The target was a MarR family winged helix-turn-helix transcriptional regulator from Clostridiaceae.

Target sequence: MEMKFITKDQSVGKHVDIISRYLFYYINKQVEPYHLQKHSYKILIELYHQEGLCQEDLVTLLKLSKADIAKSVKKLIGLGYIHKEKDTEDKRIHHLYLTEKSLAIKDSIISILEDTSTILSQNISKEDIQITKKVMQQMAENILHASHTLKNS

Starting nanobody, numbered sequentially: QVQLQESGGGLVQAGGSLRLSCAASGRTSSLKVMGWFRQAPGKEREFVATVYLSNGETVYADFVKGRFTLSRDNAKNMVYLQMNSLKPEDTAVYYCGARGPEYSVGLNGRGYYWGQGTQVTVSS

Modelled complex:
């Protein structure tokens, strides 16, 4: 990994791009033994926070395509990590639940994410981390809004 | 409100087979999941295999690796665990477990009813 061109003078967009690509690579290598690489671990993380989500909820929460979500859900069901139940009122809606298999690995998956957060925070003060979270949330909202405006034009 | 009775444990040589049975009685209409867990001395109870009673979907722990098969008879409220190619590390007390739709936390969450357990001992 080449690090010599990451400086404070580069654009925010350049920094975000580098962080995003290498963070994706790093986490995917850590979750590979569980067969959760690509987007599958993200779905489990959402369900660890709140079971009963449907695929449309996951599209909204994760900002991934409907196709990517459907593919990942199918994979997770096939691996035995999640269980799908039809909604009692609208049979077109399926709710997703954790299985005993995904519960058994929960602490391991959470630890991978916590380790990643520790790595990202190295040599950064707590105050700067809080500011970083705040400003990055606003930047994410800005680009999501601009992207939705582009789709509607 | 739900009682679970295991049977079929015993002593077997490595490479051998055993079939565990579990009968559920009482207020079984609320049950959504049944299955098997095991606990070796000094270790936490661990998931082996579960089945969703509504559709027969089964989930196995990775260490099973095709050696165990979970089956059920809904008319009799029975689940079975066929254990083949047994290894000394499979030695444990095997517990039948059953729960309703609410997930509590962990493998020993408060939503499970448990049997008394049946000993499986695999000698080398």
């Amino acid at each position: 990994m080449e690090m010599k061109f990451i400086t404070k003078d580069q654009s925010v967009g350049k920094h975000v791009d580098i962080i995003s690509r290498y963070l994706f690579y790093y986490i995917n290598k850590q979750v590979e033994p569980y067969h959760l690489q690509k987007h599958s671990y993200k779905i489990l993380i959402e369900l660890y926070h709140q079971e009963g989500l449907c695929q449309e909820d996951l599209v909204t929460l994760l900002k991934l395509s409907k196709a990517d979500i459907a593919k990942s859900v199918k994979k997770l069901i096939g691996l035995g990590y999640i269980h799908k139940e039809k909604d009692t009122e609208d049979k077109r809606i399926h709710h997703l639940y954790l299985t005993e298999k995904s519960l058994a690995i929960k602490d391991s998956i959470i630890s991978i994410l916590e380790d990643t957060s520790t790595i990202l925070s190295q040599n950064i003060s707590k105050e700067d981390i809080q500011i970083t979270k705040k400003v990055m949330q606003q930047m994410a909202e800005n680009i999501l809004h601009a992207s939705h405006t582009l789709k509607n034009s | 409100q739900v009682q679970l009775q295991e049977s079929g444990g015993g002593l077997v040589q490595a490479g051998g087979s055993l079939r565990l049975s579990c009968a559920a009685s009482g207020r079984t209409s609320s049950l959504k999941v049944m299955g098997w867990f095991r606990q070796a001395p000094g270790k936490e109870r661990e998931f082996v295999a579960t089945v969703y009673l509504s559709n027969g979907e089964t989930v196995y722990a990775d260490f099973v690796k095709g050696r165990f098969t979970l089956s059920r008879d809904n008319a009799k409220n029975m689940v079975y665990l066929q254990m083949n190619s047994l290894k000394p590390e499979d030695t444990a007390v095997y517990y039948c477990g059953a729960r309703g739709p609410e997930y509590s936390v962990g493998l020993n969450g408060r939503g499970y009813y448990w049997g008394q357990g049946t000993q499986v001992t695999v000698s080398s």

All structures and binding outcomes here came from computation, not from measurement.

## Trial 1: Val105 and Gly109

The starting nanobody was the first template, the design to beat. Its CDR3 loop received phenylalanine in place of Val105 and leucine in place of Gly109, neither of which had held a steady target contact.

The variant underperformed badly in silico and could not be placed on the target with confidence. Lost contacts did not explain this, though the bulkier side chains may have disturbed the loop.

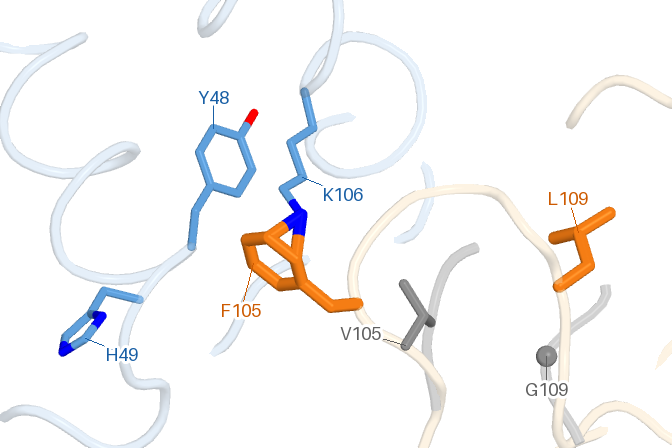
Phenylalanine and leucine in place of binder Val105 and Gly109, with old side chains gray, new ones orange, and target Tyr48, His49 and Lys106 blue. In every panel, a dashed line is a polar contact in that particular model; the discussion ignores those that don't recur across predictions.

## Trial 2: Leu107 and Tyr112

Next came tyrosine in place of Leu107 and histidine in place of Tyr112, both in CDR3. Leu107 had no lasting contact, whereas Tyr112 lay against the target's helical Glu100 and hydrogen-bonded to it.

In silico, this pair greatly underperformed the template. No reliable pose emerged, perhaps because the shorter histidine could not reach the carboxylate as tyrosine had.

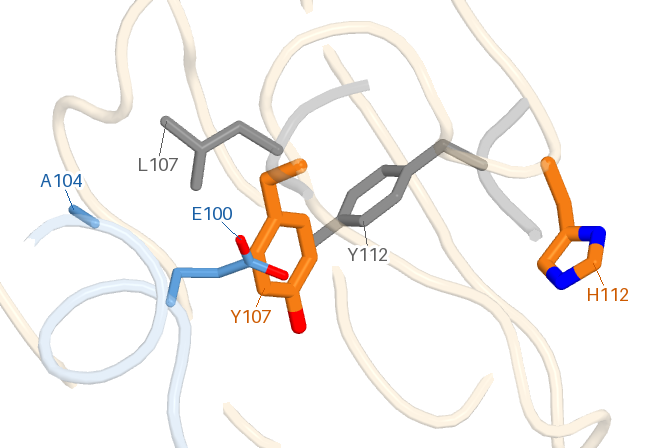
Tyrosine and histidine in place of binder Leu107 and Tyr112, with target Glu100 and Ala104.

## Trial 3: Val59 and Tyr103

The binder took aspartate in place of Val59 in CDR2 and leucine in place of Tyr103 in CDR3. The valine had rested against target Gly80, Thr99 and Lys101, while the tyrosine only grazed target Tyr97.

The design underperformed by a wide margin in silico, and its position was uncertain. Even with a lysine nearby, aspartate may have paid too much to shed its water in a spot that suited valine.

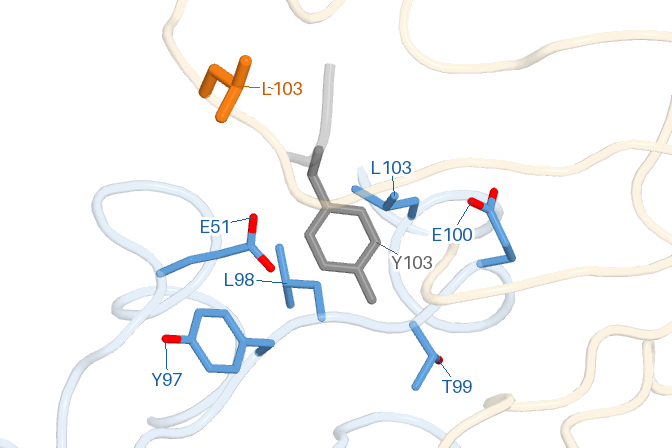
Leucine in place of binder Tyr103, with target residues including Glu51, Tyr97 and Leu98.

## Trial 4: Tyr52 and Tyr112

This trial put lysine in place of Tyr52, a CDR2 residue lying against target His83, and phenylalanine in place of Tyr112, the binder's hydrogen-bond donor to target Glu100.

It severely underperformed in silico, with no dependable pose. Lysine lacks a flat ring to lay against histidine, and phenylalanine lacks a hydroxyl, so either loss could have mattered.

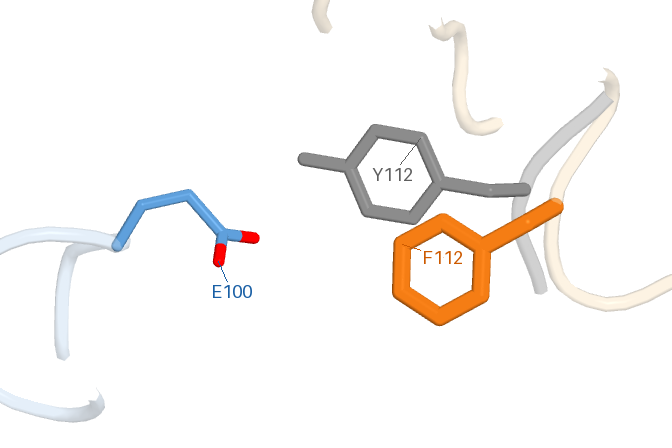
Phenylalanine in place of binder Tyr112, beside target Glu100.

## Trial 5: Asn55 and Tyr112

Tyrosine in place of Asn55 in CDR2 was paired with alanine in place of Tyr112. The asparagine had brushed target His83, and the original tyrosine had engaged target Glu100.

The result underperformed heavily in silico and had no clear position on the target. Alanine removed both ring and hydroxyl, a plausible cause, although the CDR2 replacement could have contributed.

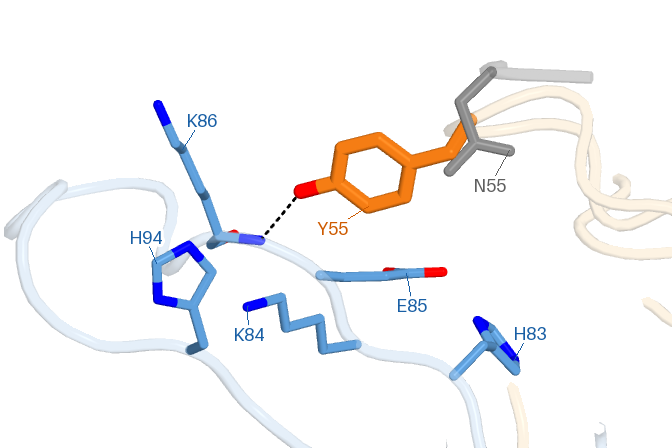
Tyrosine in place of binder Asn55, with target residues including His83, Lys84 and Glu85.

## Trial 6: Thr58 and Leu107

The nanobody received leucine in place of Thr58 in CDR2 and serine in place of Leu107 in CDR3. Neither original residue had touched the target consistently.

This variant plainly outperformed the template in silico and succeeded it, so both replacements were carried forward. The new residues made no steady contacts either, leaving the gain without a direct explanation. They may have influenced how the loops sat.

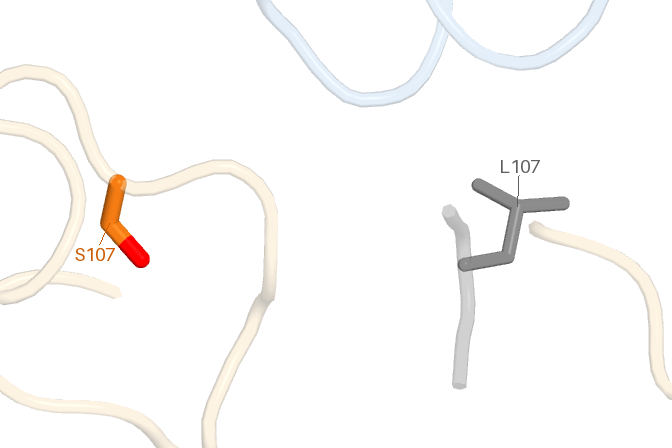
Serine in place of binder Leu107, with no target residue near enough to draw.

## Trial 7: Val105 and Arg110

CDR3 took serine in place of Val105 and lysine in place of Arg110. The valine had no regular partner. In the new template, the arginine formed a salt bridge with target Glu51, hydrogen-bonded to the backbone of target Leu98 and leaned on target Leu103.

The pair underperformed in silico. The pose shifted, and neither new residue held a contact. Lysine kept the charge but probably could not reproduce the reach and branched hydrogen bonding of arginine.

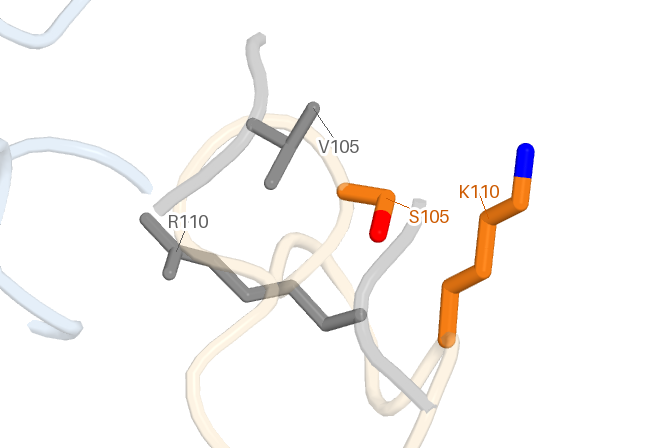
Lysine and serine in place of binder Arg110 and Val105, with no target residue in drawing range.

## Trial 8: Ser107 and Tyr112

Here the binder had threonine in place of Ser107, which had no stable contact, and phenylalanine in place of Tyr112, whose ring and hydroxyl both met target Glu100.

Against the template, it underperformed in silico. Threonine found no partner, and phenylalanine still rested on the glutamate but without the hydrogen bond. As the pose moved, binder Arg99 gained a salt bridge to that glutamate, and binder Tyr52 lost a contact with target Thr99. The missing hydroxyl was a likely factor, though it was not tested alone.

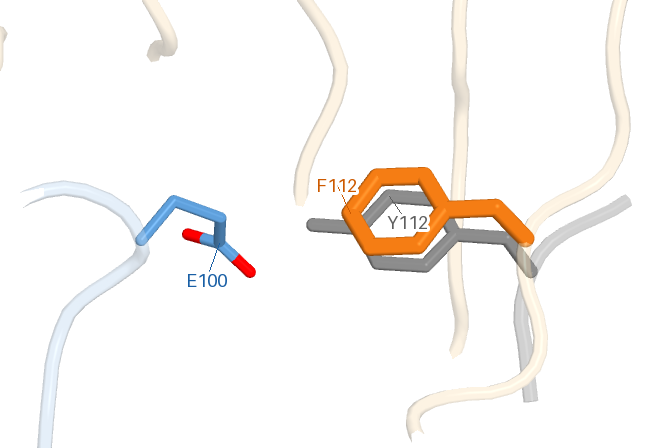
Phenylalanine in place of binder Tyr112, next to target Glu100.

## Trial 9: Tyr52 and Tyr112

Glutamate in place of Tyr52 accompanied phenylalanine in place of Tyr112. The first tyrosine had covered target His83 and Thr99, and the second had bonded to target Glu100.

In silico the variant underperformed drastically, leaving no trustworthy pose. Phenylalanine had been compatible with a pose in trial 8, which suggested that losing the ring at binder position 52 added to the damage.

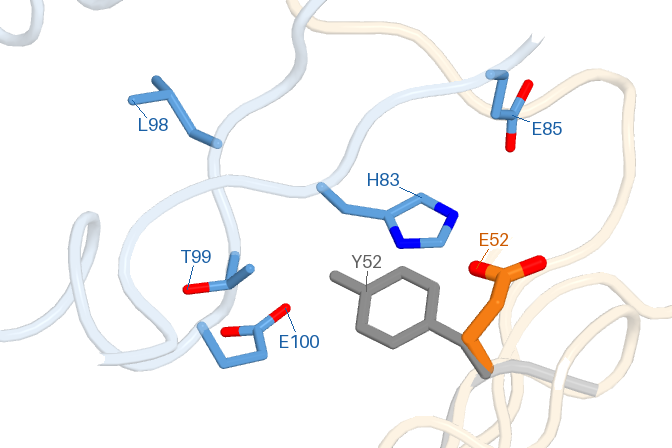
Glutamate in place of binder Tyr52, with target residues including His83, Glu85 and Thr99.

## Trial 10: Asn55 and Glu57

CDR2 received isoleucine in place of Asn55 and tyrosine in place of Glu57. Both had met target His83, the asparagine lightly and the glutamate through a hydrogen bond.

This design greatly underperformed in silico and could not be positioned reliably. A carboxylate is a good acceptor for a histidine NH, and a bulky tyrosine may have been a poor substitute.

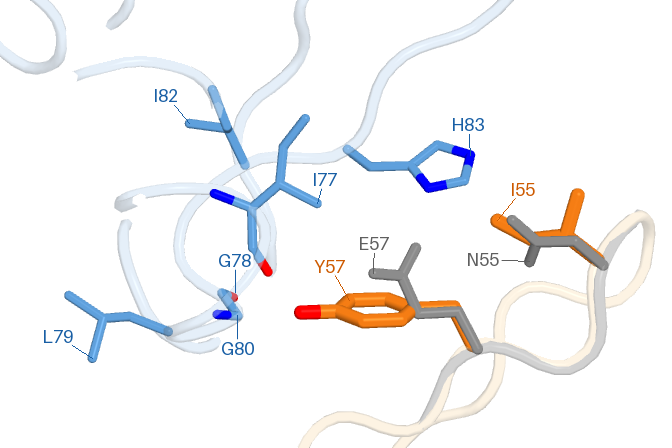
Tyrosine and isoleucine in place of binder Glu57 and Asn55, with target residues including Gly80, Ile82 and His83.

## Trial 11: Asn55 and Arg110

The replacements were arginine in place of Asn55, at the edge of target His83, and tryptophan in place of Arg110, which had linked target Glu51, Leu98 and Leu103.

Together they underperformed by a long way in silico, and the pose was unresolved. Tryptophan offers a large surface but no charge for a salt bridge, which may account for part of the decline.

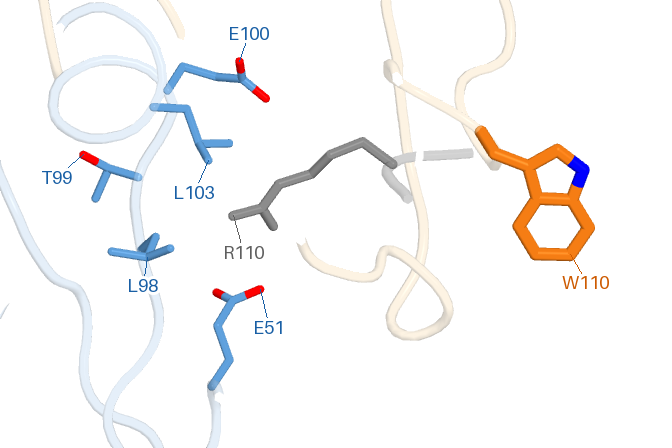
Tryptophan in place of binder Arg110, with target residues including Glu51, Leu98 and Leu103.

## Trial 12: Tyr52 and Tyr103

This variant carried glycine in place of Tyr52 and lysine in place of Tyr103. In the template, the former lay against target His83 and Thr99, and the latter against target Tyr97.

It underperformed severely in silico, with no credible placement. Removing both rings probably stripped away much of the packing against the target's strands.

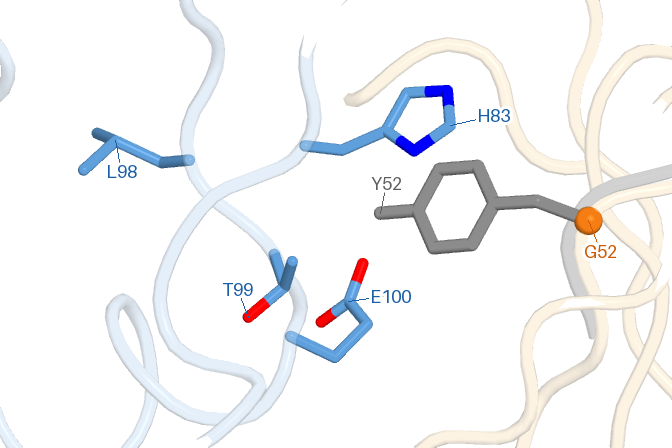
Glycine in place of binder Tyr52, with target His83, Leu98, Thr99 and Glu100.

## Trial 13: Ser54 and Arg110

The binder took arginine in place of Ser54, a CDR2 residue skimming target His83, and lysine in place of Arg110, the partner of target Glu51, Leu98 and Leu103.

The combination underperformed badly in silico and yielded no convincing pose. The same lysine had allowed a pose in trial 7, so the long arginine may have added crowding in CDR2.

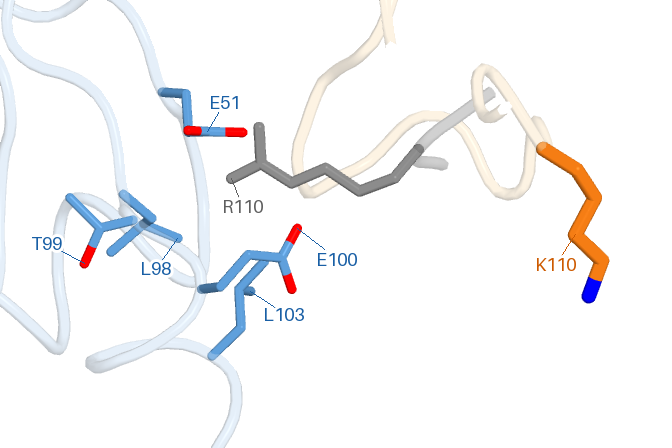
Lysine in place of binder Arg110, with target residues including Glu51, Leu98 and Leu103.

## Trial 14: Pro101 and Val105

CDR3 received serine in place of Pro101 and serine in place of Val105. Neither old residue had kept a steady hold on the target.

The variant clearly outperformed in silico and became the template, with both serines retained. In a shifted pose, binder Ser101 remained without a contact, but binder Ser104 and Ser105 made backbone hydrogen bonds to target Glu51. Binder Tyr103 settled against that glutamate too, and binder Ser54 hydrogen-bonded to target Glu85. Meanwhile, binder Arg110 lost its contacts.

Removing the rigid proline may have let the loop wrap around the target's Glu51. Serine at binder position 105 had made no such bond in trial 7, but neither replacement was tested alone.

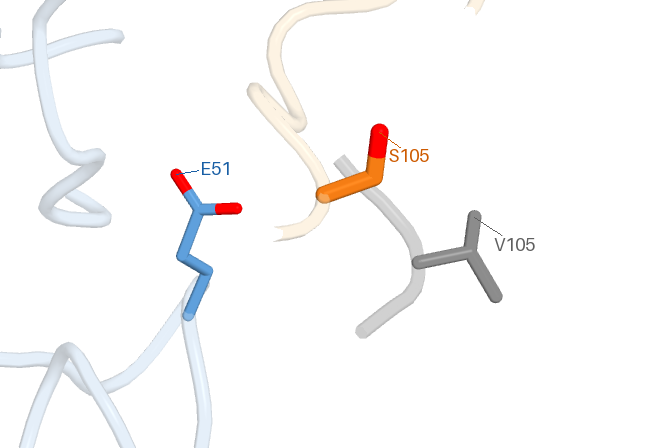
Serine in place of binder Val105, beside target Glu51.

## Trial 15: Thr50 and Tyr52

Aspartate in place of Thr50 came with threonine in place of Tyr52, both in CDR2. Thr50 had only brushed target Glu100, while Tyr52 lay against target His83 and Thr99.

In silico, the design greatly underperformed the new template. It adopted a different pose, with the aspartate pressed against target Lys101 in a salt bridge and the threonine just reaching target Leu79. The new charge pair apparently did not make up for the lost ring contacts.

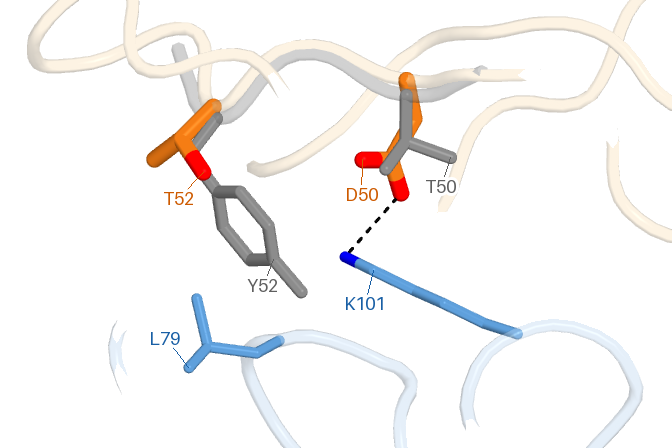
Aspartate and threonine in place of binder Thr50 and Tyr52, with target Leu79 and Lys101.

## Trial 16: Asn55 and Tyr112

This trial put histidine in place of Asn55, lightly touching target His83, and arginine in place of Tyr112, hydrogen-bonded to target Glu100.

The pair underperformed heavily in silico, with no well-defined pose. Arginine could in principle pair with glutamate, but it may have lacked the fit of tyrosine, or the histidine may have upset CDR2.

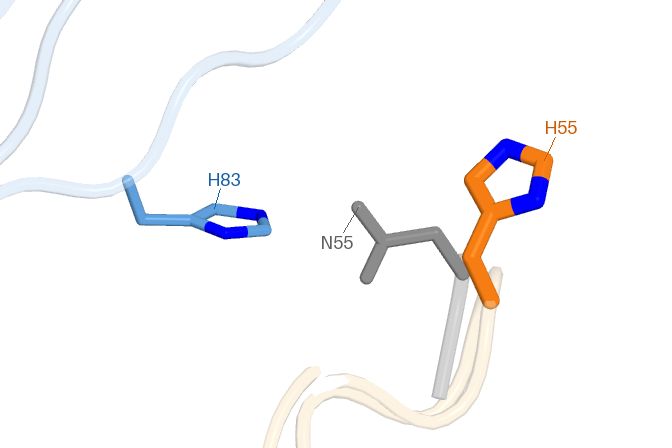
Histidine in place of binder Asn55, near target His83.

## Trial 17: Ser54 and Ser104

The binder received tyrosine in place of Ser54, now hydrogen-bonded to target Glu85, and threonine in place of Ser104. That CDR3 serine made a backbone hydrogen bond to target Glu51 and nestled against target Leu98 and Leu103.

This variant underperformed by a large margin in silico and could not be confidently placed. Both replacements kept a hydroxyl but added bulk, suggesting that room was scarce at one site or both.

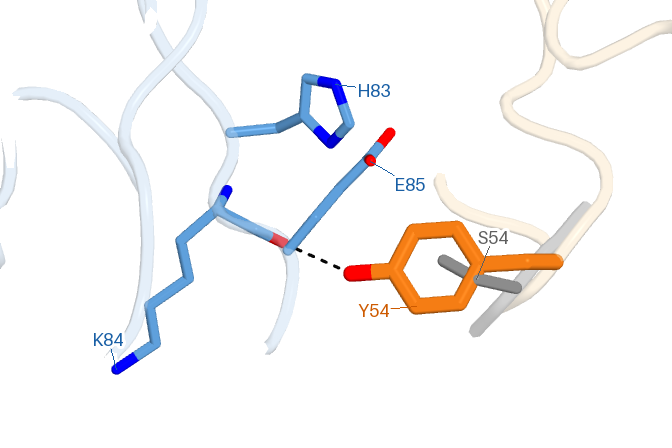
Tyrosine in place of binder Ser54, with target His83, Lys84 and Glu85.

## Trial 18: Asn55 and Gly109

Serine in place of Asn55 was combined with isoleucine in place of Gly109. The binder's asparagine had grazed target His83, and its glycine had no persistent contact.

In silico the design underperformed sharply, and no firm pose was found. Such slight contacts did not explain it. Asparagine and glycine both tolerate unusual backbone angles, so they may have supported turns in their loops.

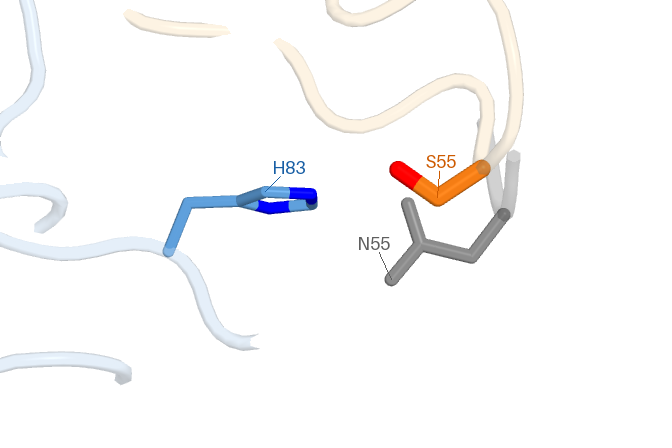
Serine in place of binder Asn55, near target His83.

## What the predictions favored

The best design came from trial 14 and carried Leu58, Ser101, Ser105 and Ser107. It far outperformed the starting nanobody in silico, although its predicted interface was only moderately confident.

Final sequence: QVQLQESGGGLVQAGGSLRLSCAASGRTSSLKVMGWFRQAPGKEREFVATVYLSNGELVYADFVKGRFTLSRDNAKNMVYLQMNSLKPEDTAVYYCGARGSEYSSGSNGRGYYWGQGTQVTVSS

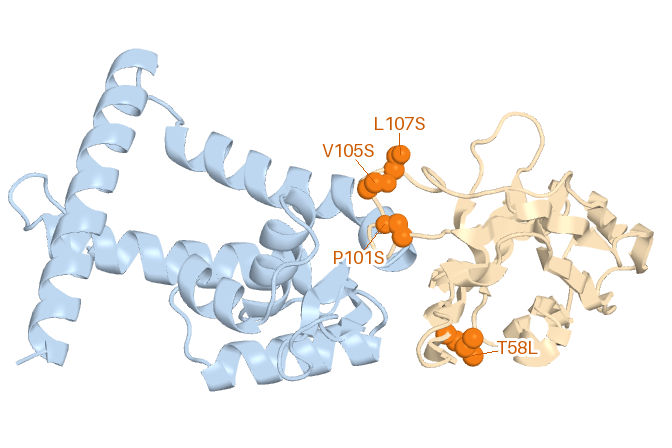
The final complex, with the target pale blue, the binder pale orange and side chains that differ from the start as orange spheres.

Along the target's helix, the predictions favored aromatic packing on Glu100 from binder Tyr112 and framework Phe37 and Phe47, with the tyrosine also supplying a hydrogen bond. Target Lys101 took nonpolar contact from binder Phe47 and Val59, and a salt bridge from framework Asp62.

On the strands, target His83 was served by a ring at binder position 52 and an acceptor, Glu57. Target Glu85 paired with the small hydroxyl side chain of binder Ser54, and target Tyr97 with binder Tyr103. Binder Glu102 also touched both, but brought a like charge close to target Glu85. At the target's Glu51 loop, the predictions favored backbone hydrogen bonds from a serine-rich CDR3, with binder Ser104 fitting against target Leu98 and Leu103.

Since replacements always came in pairs, single positions could not be judged with certainty. Still, the predictions argued against replacing binder Tyr52, Tyr112 or Asn55, adding bulk at Ser54 or Gly109, or giving up an established contact merely to introduce a charge. Both gains came from replacing residues that had held no steady contact, while leaving the contacting side chains unchanged.